Side-chain swaps in a minibinder designed against lumazine synthase

The target was 6,7-dimethyl-8-ribityllumazine synthase from Methylocella silvestris.

Target sequence: MAIPRRSLTELDQNAAGAHFLIVEARYYDSIGAMLLAGAKAALERARASHELVSVPGALEIPIAIEIATDQAKRAGAPFAGAVALGCVIRGETYHFEIVAAESARALMQLAVAHKLPLGNGILTVDTEAQAEERADPDRGDKGGDAARAAVALHCLARRAGALS

Starting binder sequence: SEEEEILAIMFNHFMDSFYDAYSASGGSDSDDDDDAVYDFFSSIAADLFKKGLISAEEYEFFLRLLEEYLKER

This is the structural model for those sequences.
């Protein structure tokens, strides 16, 4: 049974004391800044803190999440979850499709294999205008949506752990 | 189960994010696009199962989620 999108992206949940990882790809600087602003605002509203890691492109995001989360676990201070932020805009079709498909594959594999609360805010669009609409915190706010999804998954996992 | 609920939530979030971005690219209106999406995500689930990273029960559940999602879009 699918859970409605509203329950993940529109919930104001309290995650005070939770520390999230944001991994961002800086290929499109202005789009990245908007995604990050939305994600930070959503985490602040949830009373969560964050650590930021920047990578060159969307293909680097999944490995950076894996490395950083593994290091945090070994240090005894695991992240509550992670937020992936990036933007891929269609140009030459084969390059776009490879970046979009392989980053999505790696993110899903990582999240499922490790049961990691993970919000996917990697935009894959045809134009910069579409990216701006989705990234703008006052419009699509997909960075905020990704952060809210990570928070919601973390809160669910926390409740499940308390019930075990 | 607890793990099935978490998998369903993550799966729906990824599919919603994927289709929001994919629809912006002009896809998702044809049955051919849905077949390609099914093949892509089902291969991810199969690989996770082959590697022992998910159970057979989780693998079958993943496929049900994928089929249900694509049927209801």
């Amino acid at each position: 049974m699918a859970i409605p999108r509203r329950s993940l992206t529109e919930l104001d949940q309290n995650a005070a004391g939770a520390h999230f990882l944001i991994v961002e790809a800086r290929y499109y600087d202005s789009i990245g800044a908007m995604l990050l602003a939305g994600a930070k605002a959503a985490l602040e509203r949830a009373r969560a803190s964050h650590e930021l890691v920047s990578v060159p492109g969307a293909l680097e995001i999944p490995i950076a999440i894996e490395i950083a989360t593994d290091q945090a676990k070994r240090a005894g201070a695991p992240f509550a979850g992670a937020v992936a932020l990036g933007c891929v805009i269609r140009g030459e079709t084969y390059h776009f499709e490879i970046v979009a498909a392989e980053s999505a594959r790696a993110l899903m594999q990582l999240a499922v294999a490790h049961k990691l609360p993970l919000g996917n805010g990697i935009l894959t669009v045809d134009t910069e205008a579409q990216a701006e609409e989705r990234a703008d915190p006052d419009r699509g706010d997909k960075g905020g949506d990704a952060a809210r999804a990570a928070v919601a998954l973390h809160c669910l996992a926390r409740r499940a752990g308390a019930l075990s | 189960s607890e793990e099935e609920e978490i998998l369903a939530i993550m799966f729906n979030h990824f599919m919603d994010s994927f289709y929001d971005a994919y629809s912006a690219s002009g896809g998702s209106d044809s049955d051919d696009d849905d077949d390609a999406v099914y093949d892509f995500f089902s291969s991810i689930a199969a690989d996770l199962f082959k590697k022992g990273l998910i159970s057979a029960e989780e693998y079958e559940f993943f496929l049900r989620l994928l089929e249900e999602y694509l049927k209801e879009r």

All structures and binding outcomes described here were computed, and none was measured in an assay.

1. With F41E+I44M introduced into the starting design, the first reference, predicted affinity held steady. In binder helix 2, F41 had rested on target M108, whereas the charged E41 found no lasting partner. M44 kept the contacts of I44 with target R105 and M108 but not Q109. New polar contacts, including a salt bridge from binder E3 to target K115, may have offset the lost packing. Neither swap was kept.

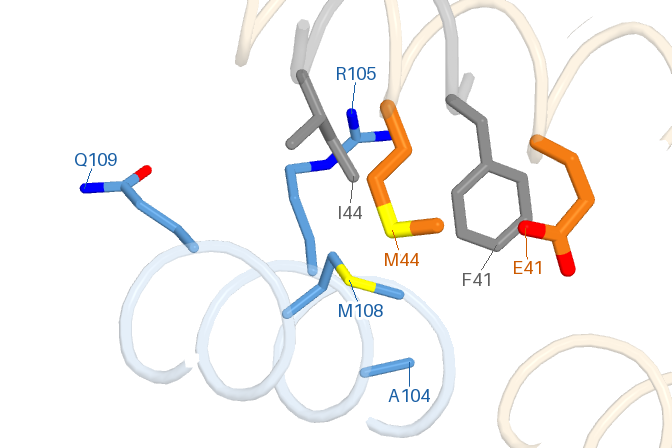
F41E+I44M near target R105, M108 and Q109, with old side chains in gray, new ones in orange and target residues in blue. These views use one predicted model apiece and draw its polar contacts as dashes; a bond that most other predictions lack is treated as absent in the text.

2. Summary for E2V+A8I: a neutral change in predicted binding. Near the start of binder helix 1, valine lay against target A160 as glutamate had. A8 had only grazed target M1, and the larger I8 made no stable contact, so the added hydrophobic surface apparently found little to cover. The reference was unchanged.

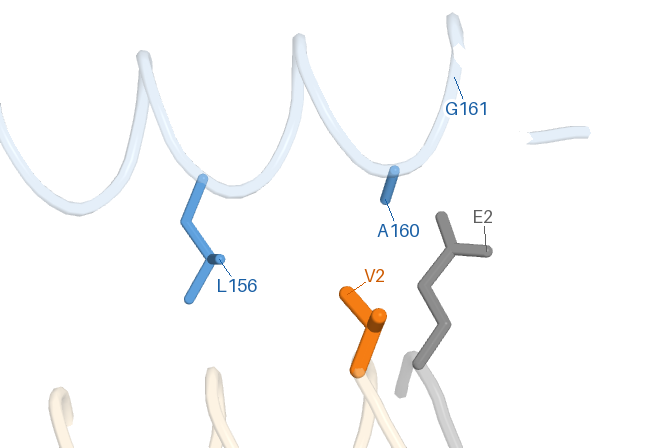
E2V beside target L156 and A160.

3. The A24L variant showed essentially unchanged binding in the prediction. Late in binder helix 1, leucine preserved the backbone hydrogen bond to target Q130 and packed against R134 in place of V125. The larger side chain seemed to trade one contact for another, and A24 was retained.

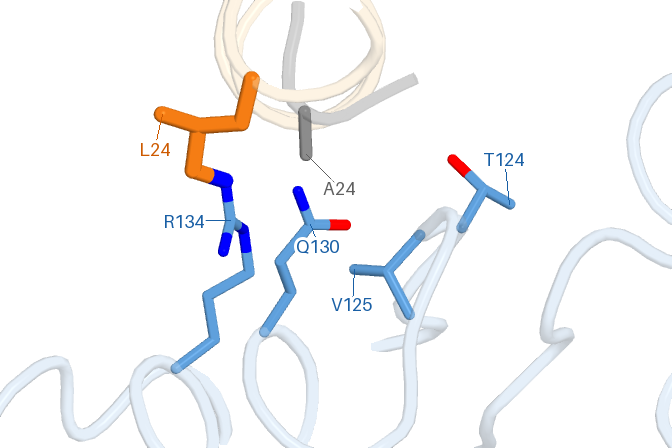
A24L among target T124, V125, Q130 and R134.

4. With A21L introduced, modelled affinity stayed about the same. In binder helix 1, A21 had touched target T124, and leucine also reached target F96. Binder D20, however, lost its salt bridge to target K142. The site evidently had room for a larger nonpolar group without a net benefit, and the swap was dropped.

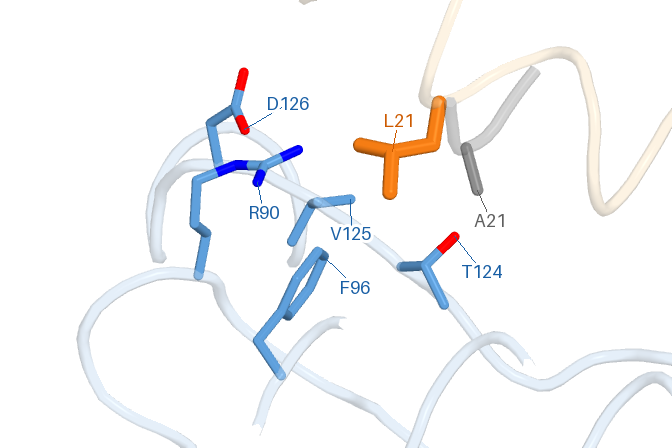
A21L near target F96 and T124.

5. Summary for L7I+S43F: a predicted setback. L7 in binder helix 1 had packed against target V112, and S43 in helix 2 had lain just within reach of target R105. The variant could not be placed on the target with confidence, so no new contacts could be read. Either the β-branched isoleucine or the bulky phenylalanine might have disturbed the fit, and both were discarded.

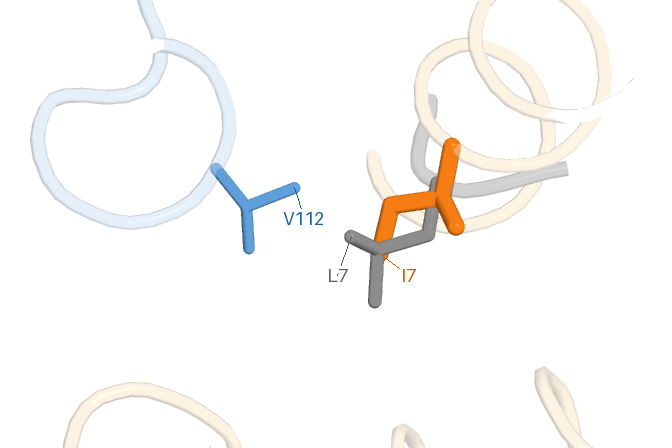
L7I beside target V112.

6. The S17N variant showed better predicted binding. In binder helix 1, S17 had hydrogen-bonded to the backbone of target N120. Asparagine kept that bond and added bonds to the N120 side chain and the backbone of target I122. Its amide reaches farther than a hydroxyl and carries separate donor and acceptor groups, which probably suited the exposed backbone of this strand. Binder D20 also switched its salt bridge from target K142 to R134. This variant became the reference.

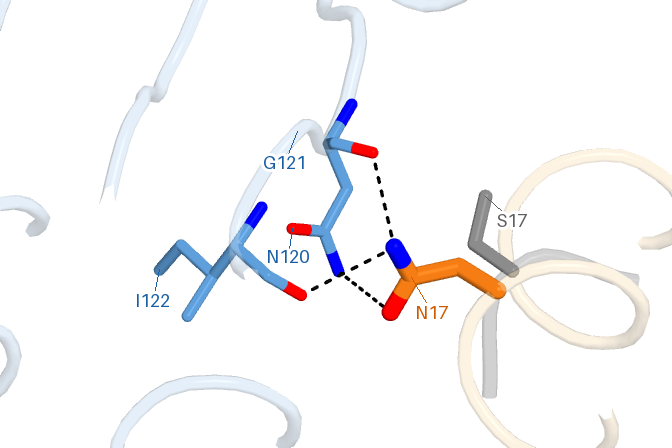
S17N beside target N120, G121 and I122.

7. With S25L introduced, computed affinity rose. At the end of binder helix 1, serine had only brushed target D126. Leucine packed against target R90, F96, V125 and D126, and a backbone hydrogen bond to R90 formed. The gain plausibly came from covering a partly nonpolar patch that serine was too small to fill. L25 was carried forward alongside N17.

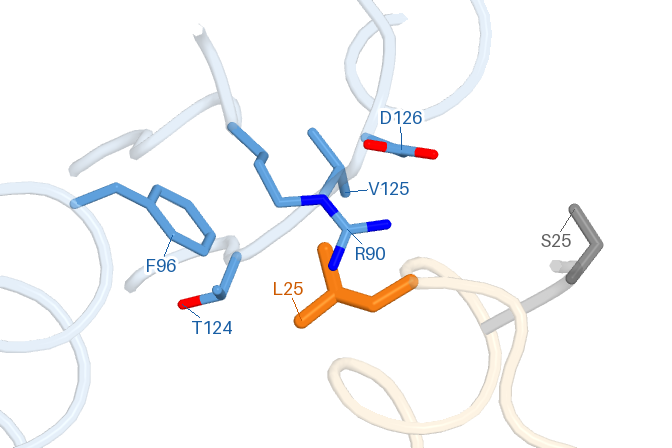
S25L among target R90, F96, V125 and D126, with the old binder superimposed on the new pose.

8. Summary for E68L+Y69Q: a setback in modelled binding. In binder helix 3, E68 had no persistent partner, and leucine came only marginally into contact with target M1. Y69 had packed against target R5, which glutamine scarcely reached. Binder R73 also came close to that arginine. Lost packing and repulsion between like charges may both have contributed, and the reference was retained.

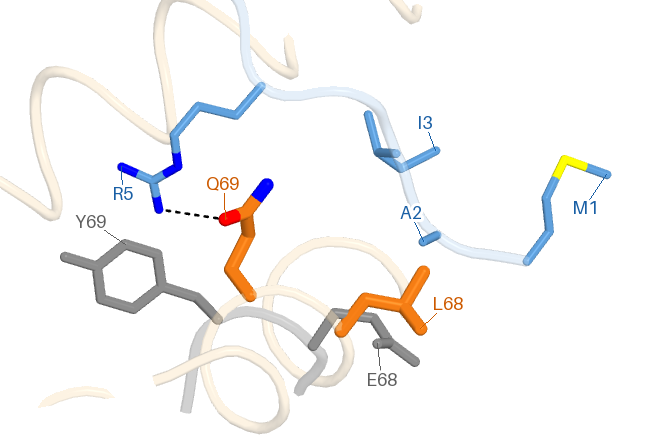
E68L+Y69Q near target M1, I3 and R5.

9. The F62N variant showed far poorer predicted binding. F62 in binder helix 3 had packed against target M108, and with asparagine there the complex had no reliable modelled arrangement. A small polar amide is a poor substitute for an aromatic ring beside methionine. The ring may also have supported the binder's own fold, although the contacts could not establish this. F62 was kept.

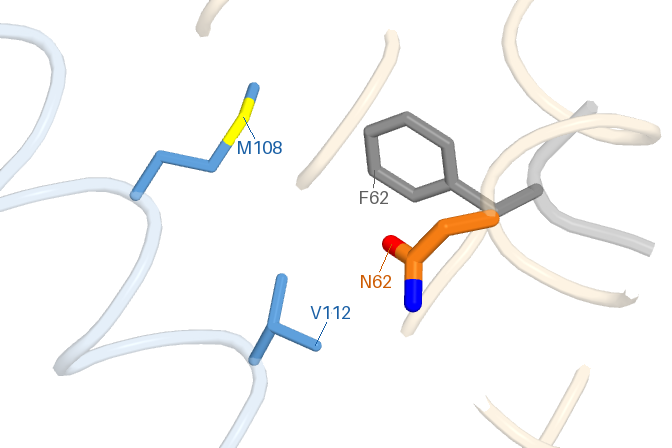
F62N near target M108 and V112.

10. With I6W+F40Y introduced, predicted affinity increased. In binder helix 1, I6 had touched target L156 and A157. Tryptophan spread across target K115, L116, P117, L153 and L156 and hydrogen-bonded to the L153 backbone, as a broad ring with an NH donor can. In binder helix 2, F40 had packed against target A101 and R105, and tyrosine hydrogen-bonded to their backbones. Either swap could have helped, and both entered the reference.

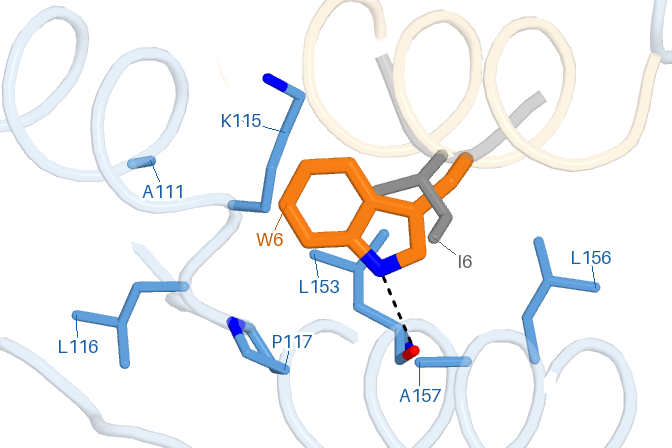
I6W among target K115, L116, P117, L153 and L156.

11. Summary for E2V+L53S: a predicted improvement. Binder V2 packed against target L156 as well as A160, a nonpolar surface that should suit valine. In the loop after binder helix 2, serine maintained the contact that L53 had made with target A113. Salt bridges appeared from binder E5 to target R6 and from binder D47 to target R105. E2V had been part of a neutral pair in variant 2, on an earlier reference, so the gain could not be assigned to it alone. Both swaps were adopted.

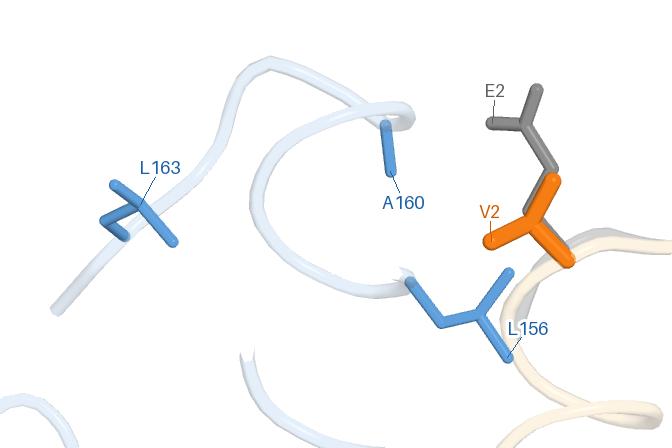
E2V beside target L156, A160 and L163.

12. The A24M+Y40F variant showed poorer computed binding. Binder M24 packed against target T124, V125 and Q130, and its backbone hydrogen bond moved from Q130 to R90. Its neighbour L25 lost contact with target V125 and D126, suggesting that methionine had displaced it. Restoring binder F40 replaced the hydrogen bond to the target A101 backbone with packing on A101 and R105. Either loss could have mattered, and neither swap was kept.

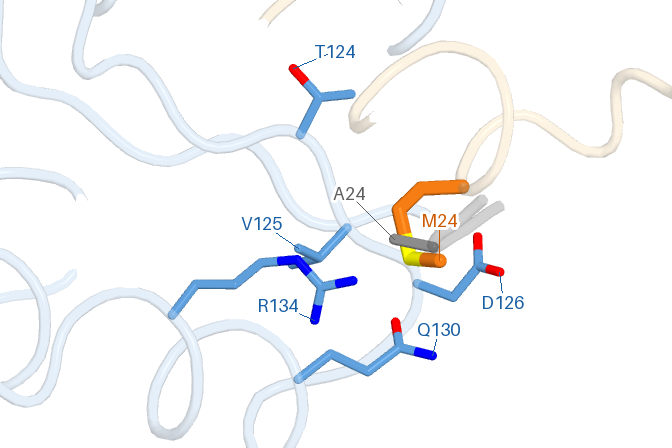
A24M among target T124, V125, D126 and Q130.

13. With A8E+Y69E introduced, modelled affinity barely moved. Binder A8 had been at the fringe of target I3, and E8 found no regular partner. Binder Y69, by now only loosely touching target R5, gave way to a glutamate that formed a salt bridge with it. An exposed ion pair may have been worth little, or been offset as binder M10, H13 and F14 each shed some packing. The reference stood.

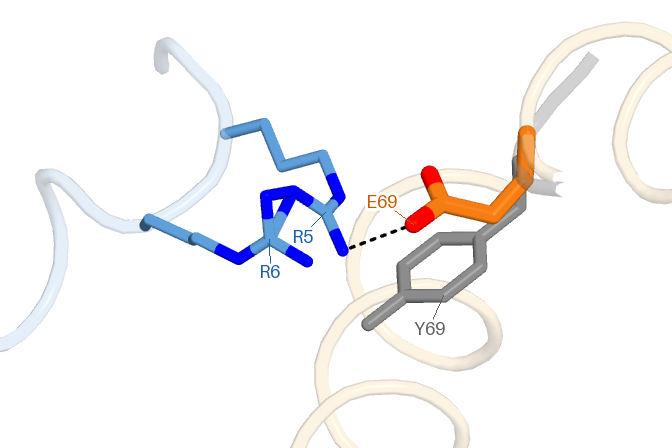
Y69E near target R5 and R6.

14. Summary for I54L+E72S: no clear change in predicted binding. In the binder loop, leucine packed against target V112, which I54 had only skimmed, while binder H13 lost contact with target L8. Position 72 in binder helix 3 stayed largely clear of the target as either residue. The extra loop contact appeared too minor to matter, and the pair was set aside.

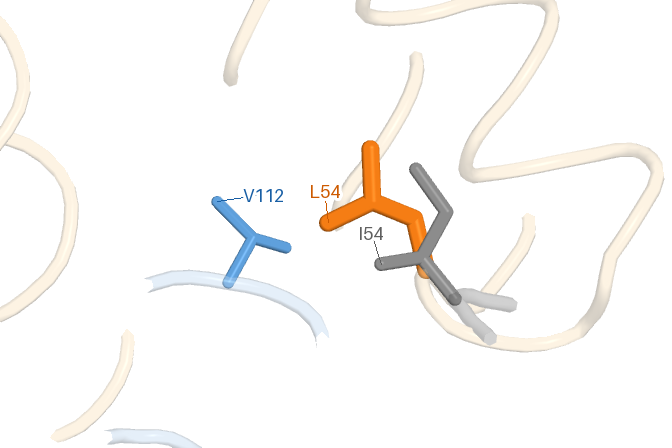
I54L beside target V112.

15. The W6V+A21N variant showed much poorer predicted binding. Of the target surface that W6 had covered, valine reached only L156, and the hydrogen bond to the L153 backbone disappeared. Binder N21 still packed against target T124 and bonded to the backbones of I122 and T124, but binder N17 lost its own bond to I122. Uncovering the tryptophan site was a plausible cause, as was competition between the asparagines, and the variant did not separate them. Both swaps were rejected.

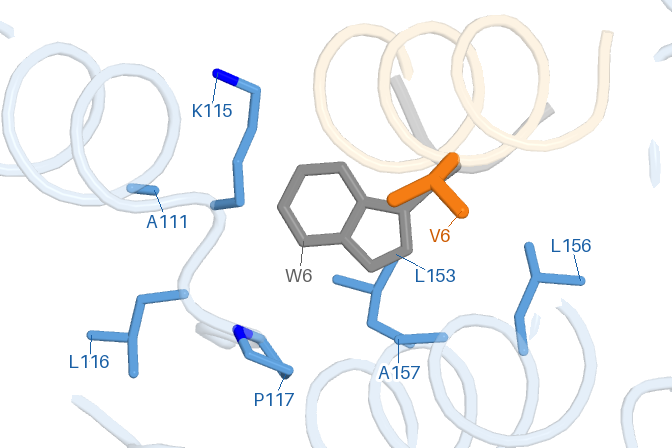
W6V near target K115, L116, P117, L153 and L156.

16. With L65V introduced, computed affinity fell. L65 in binder helix 3 had packed against I3 in the target's N-terminal loop, and valine did not sustain that contact. Its shorter reach, perhaps together with its weaker helix preference, likely accounted for the decline. L65 was retained.

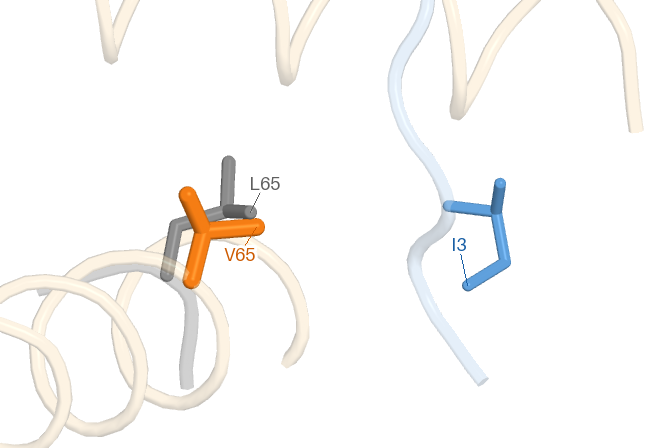
L65V near target I3.

The best design was variant 11, carrying E2V+I6W+S17N+S25L+F40Y+L53S. It was predicted to bind far better than the starting design, with a confidently modelled interface.

Final binder sequence: SVEEEWLAIMFNHFMDNFYDAYSALGGSDSDDDDDAVYDYFSSIAADLFKKGSISAEEYEFFLRLLEEYLKER

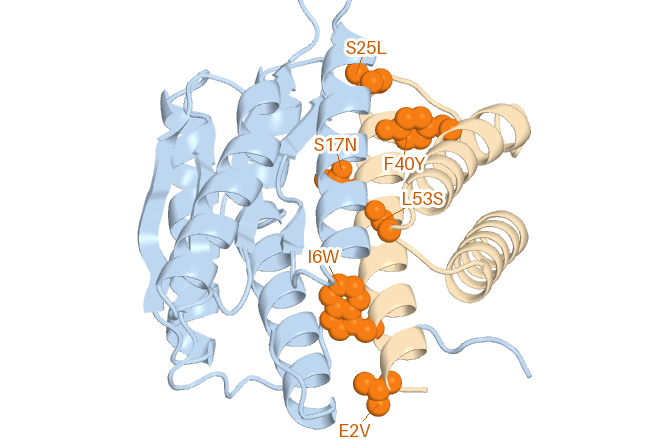
The final complex, with the target in pale blue, the binder in pale orange and side chains that differ from the start as orange spheres.

Overall, the predictions favored a binder whose first helix combined nonpolar packing with hydrogen bonds to the target backbone. The clearest preferences, each shown by a single swap, were an amide at binder position 17 facing target N120 and I122, and leucine at 25 over target R90, F96 and V125. Binder M10, H13 and F14 formed the middle of this face, near target M108, A111 and N120. Tryptophan at 6, spanning target K115 to P117, L153 and L156, and a hydrogen-bonding tyrosine at 40 beside target A101 were favored as a pair, as were valine at 2 and serine at 53. In binder helix 3, the predictions favored keeping the aromatic F62 against target M108 and the reach of L65 toward target I3.

The models argued against a small polar residue at 62 or a shorter one at 65 and, less specifically, against L7I+S43F, E68L+Y69Q, A24M+Y40F and W6V+A21N. Leucine at 21 or 24 brought no predicted advantage, nor did the variant that placed a salt bridge at 69, so a new contact was not in itself enough to improve a design.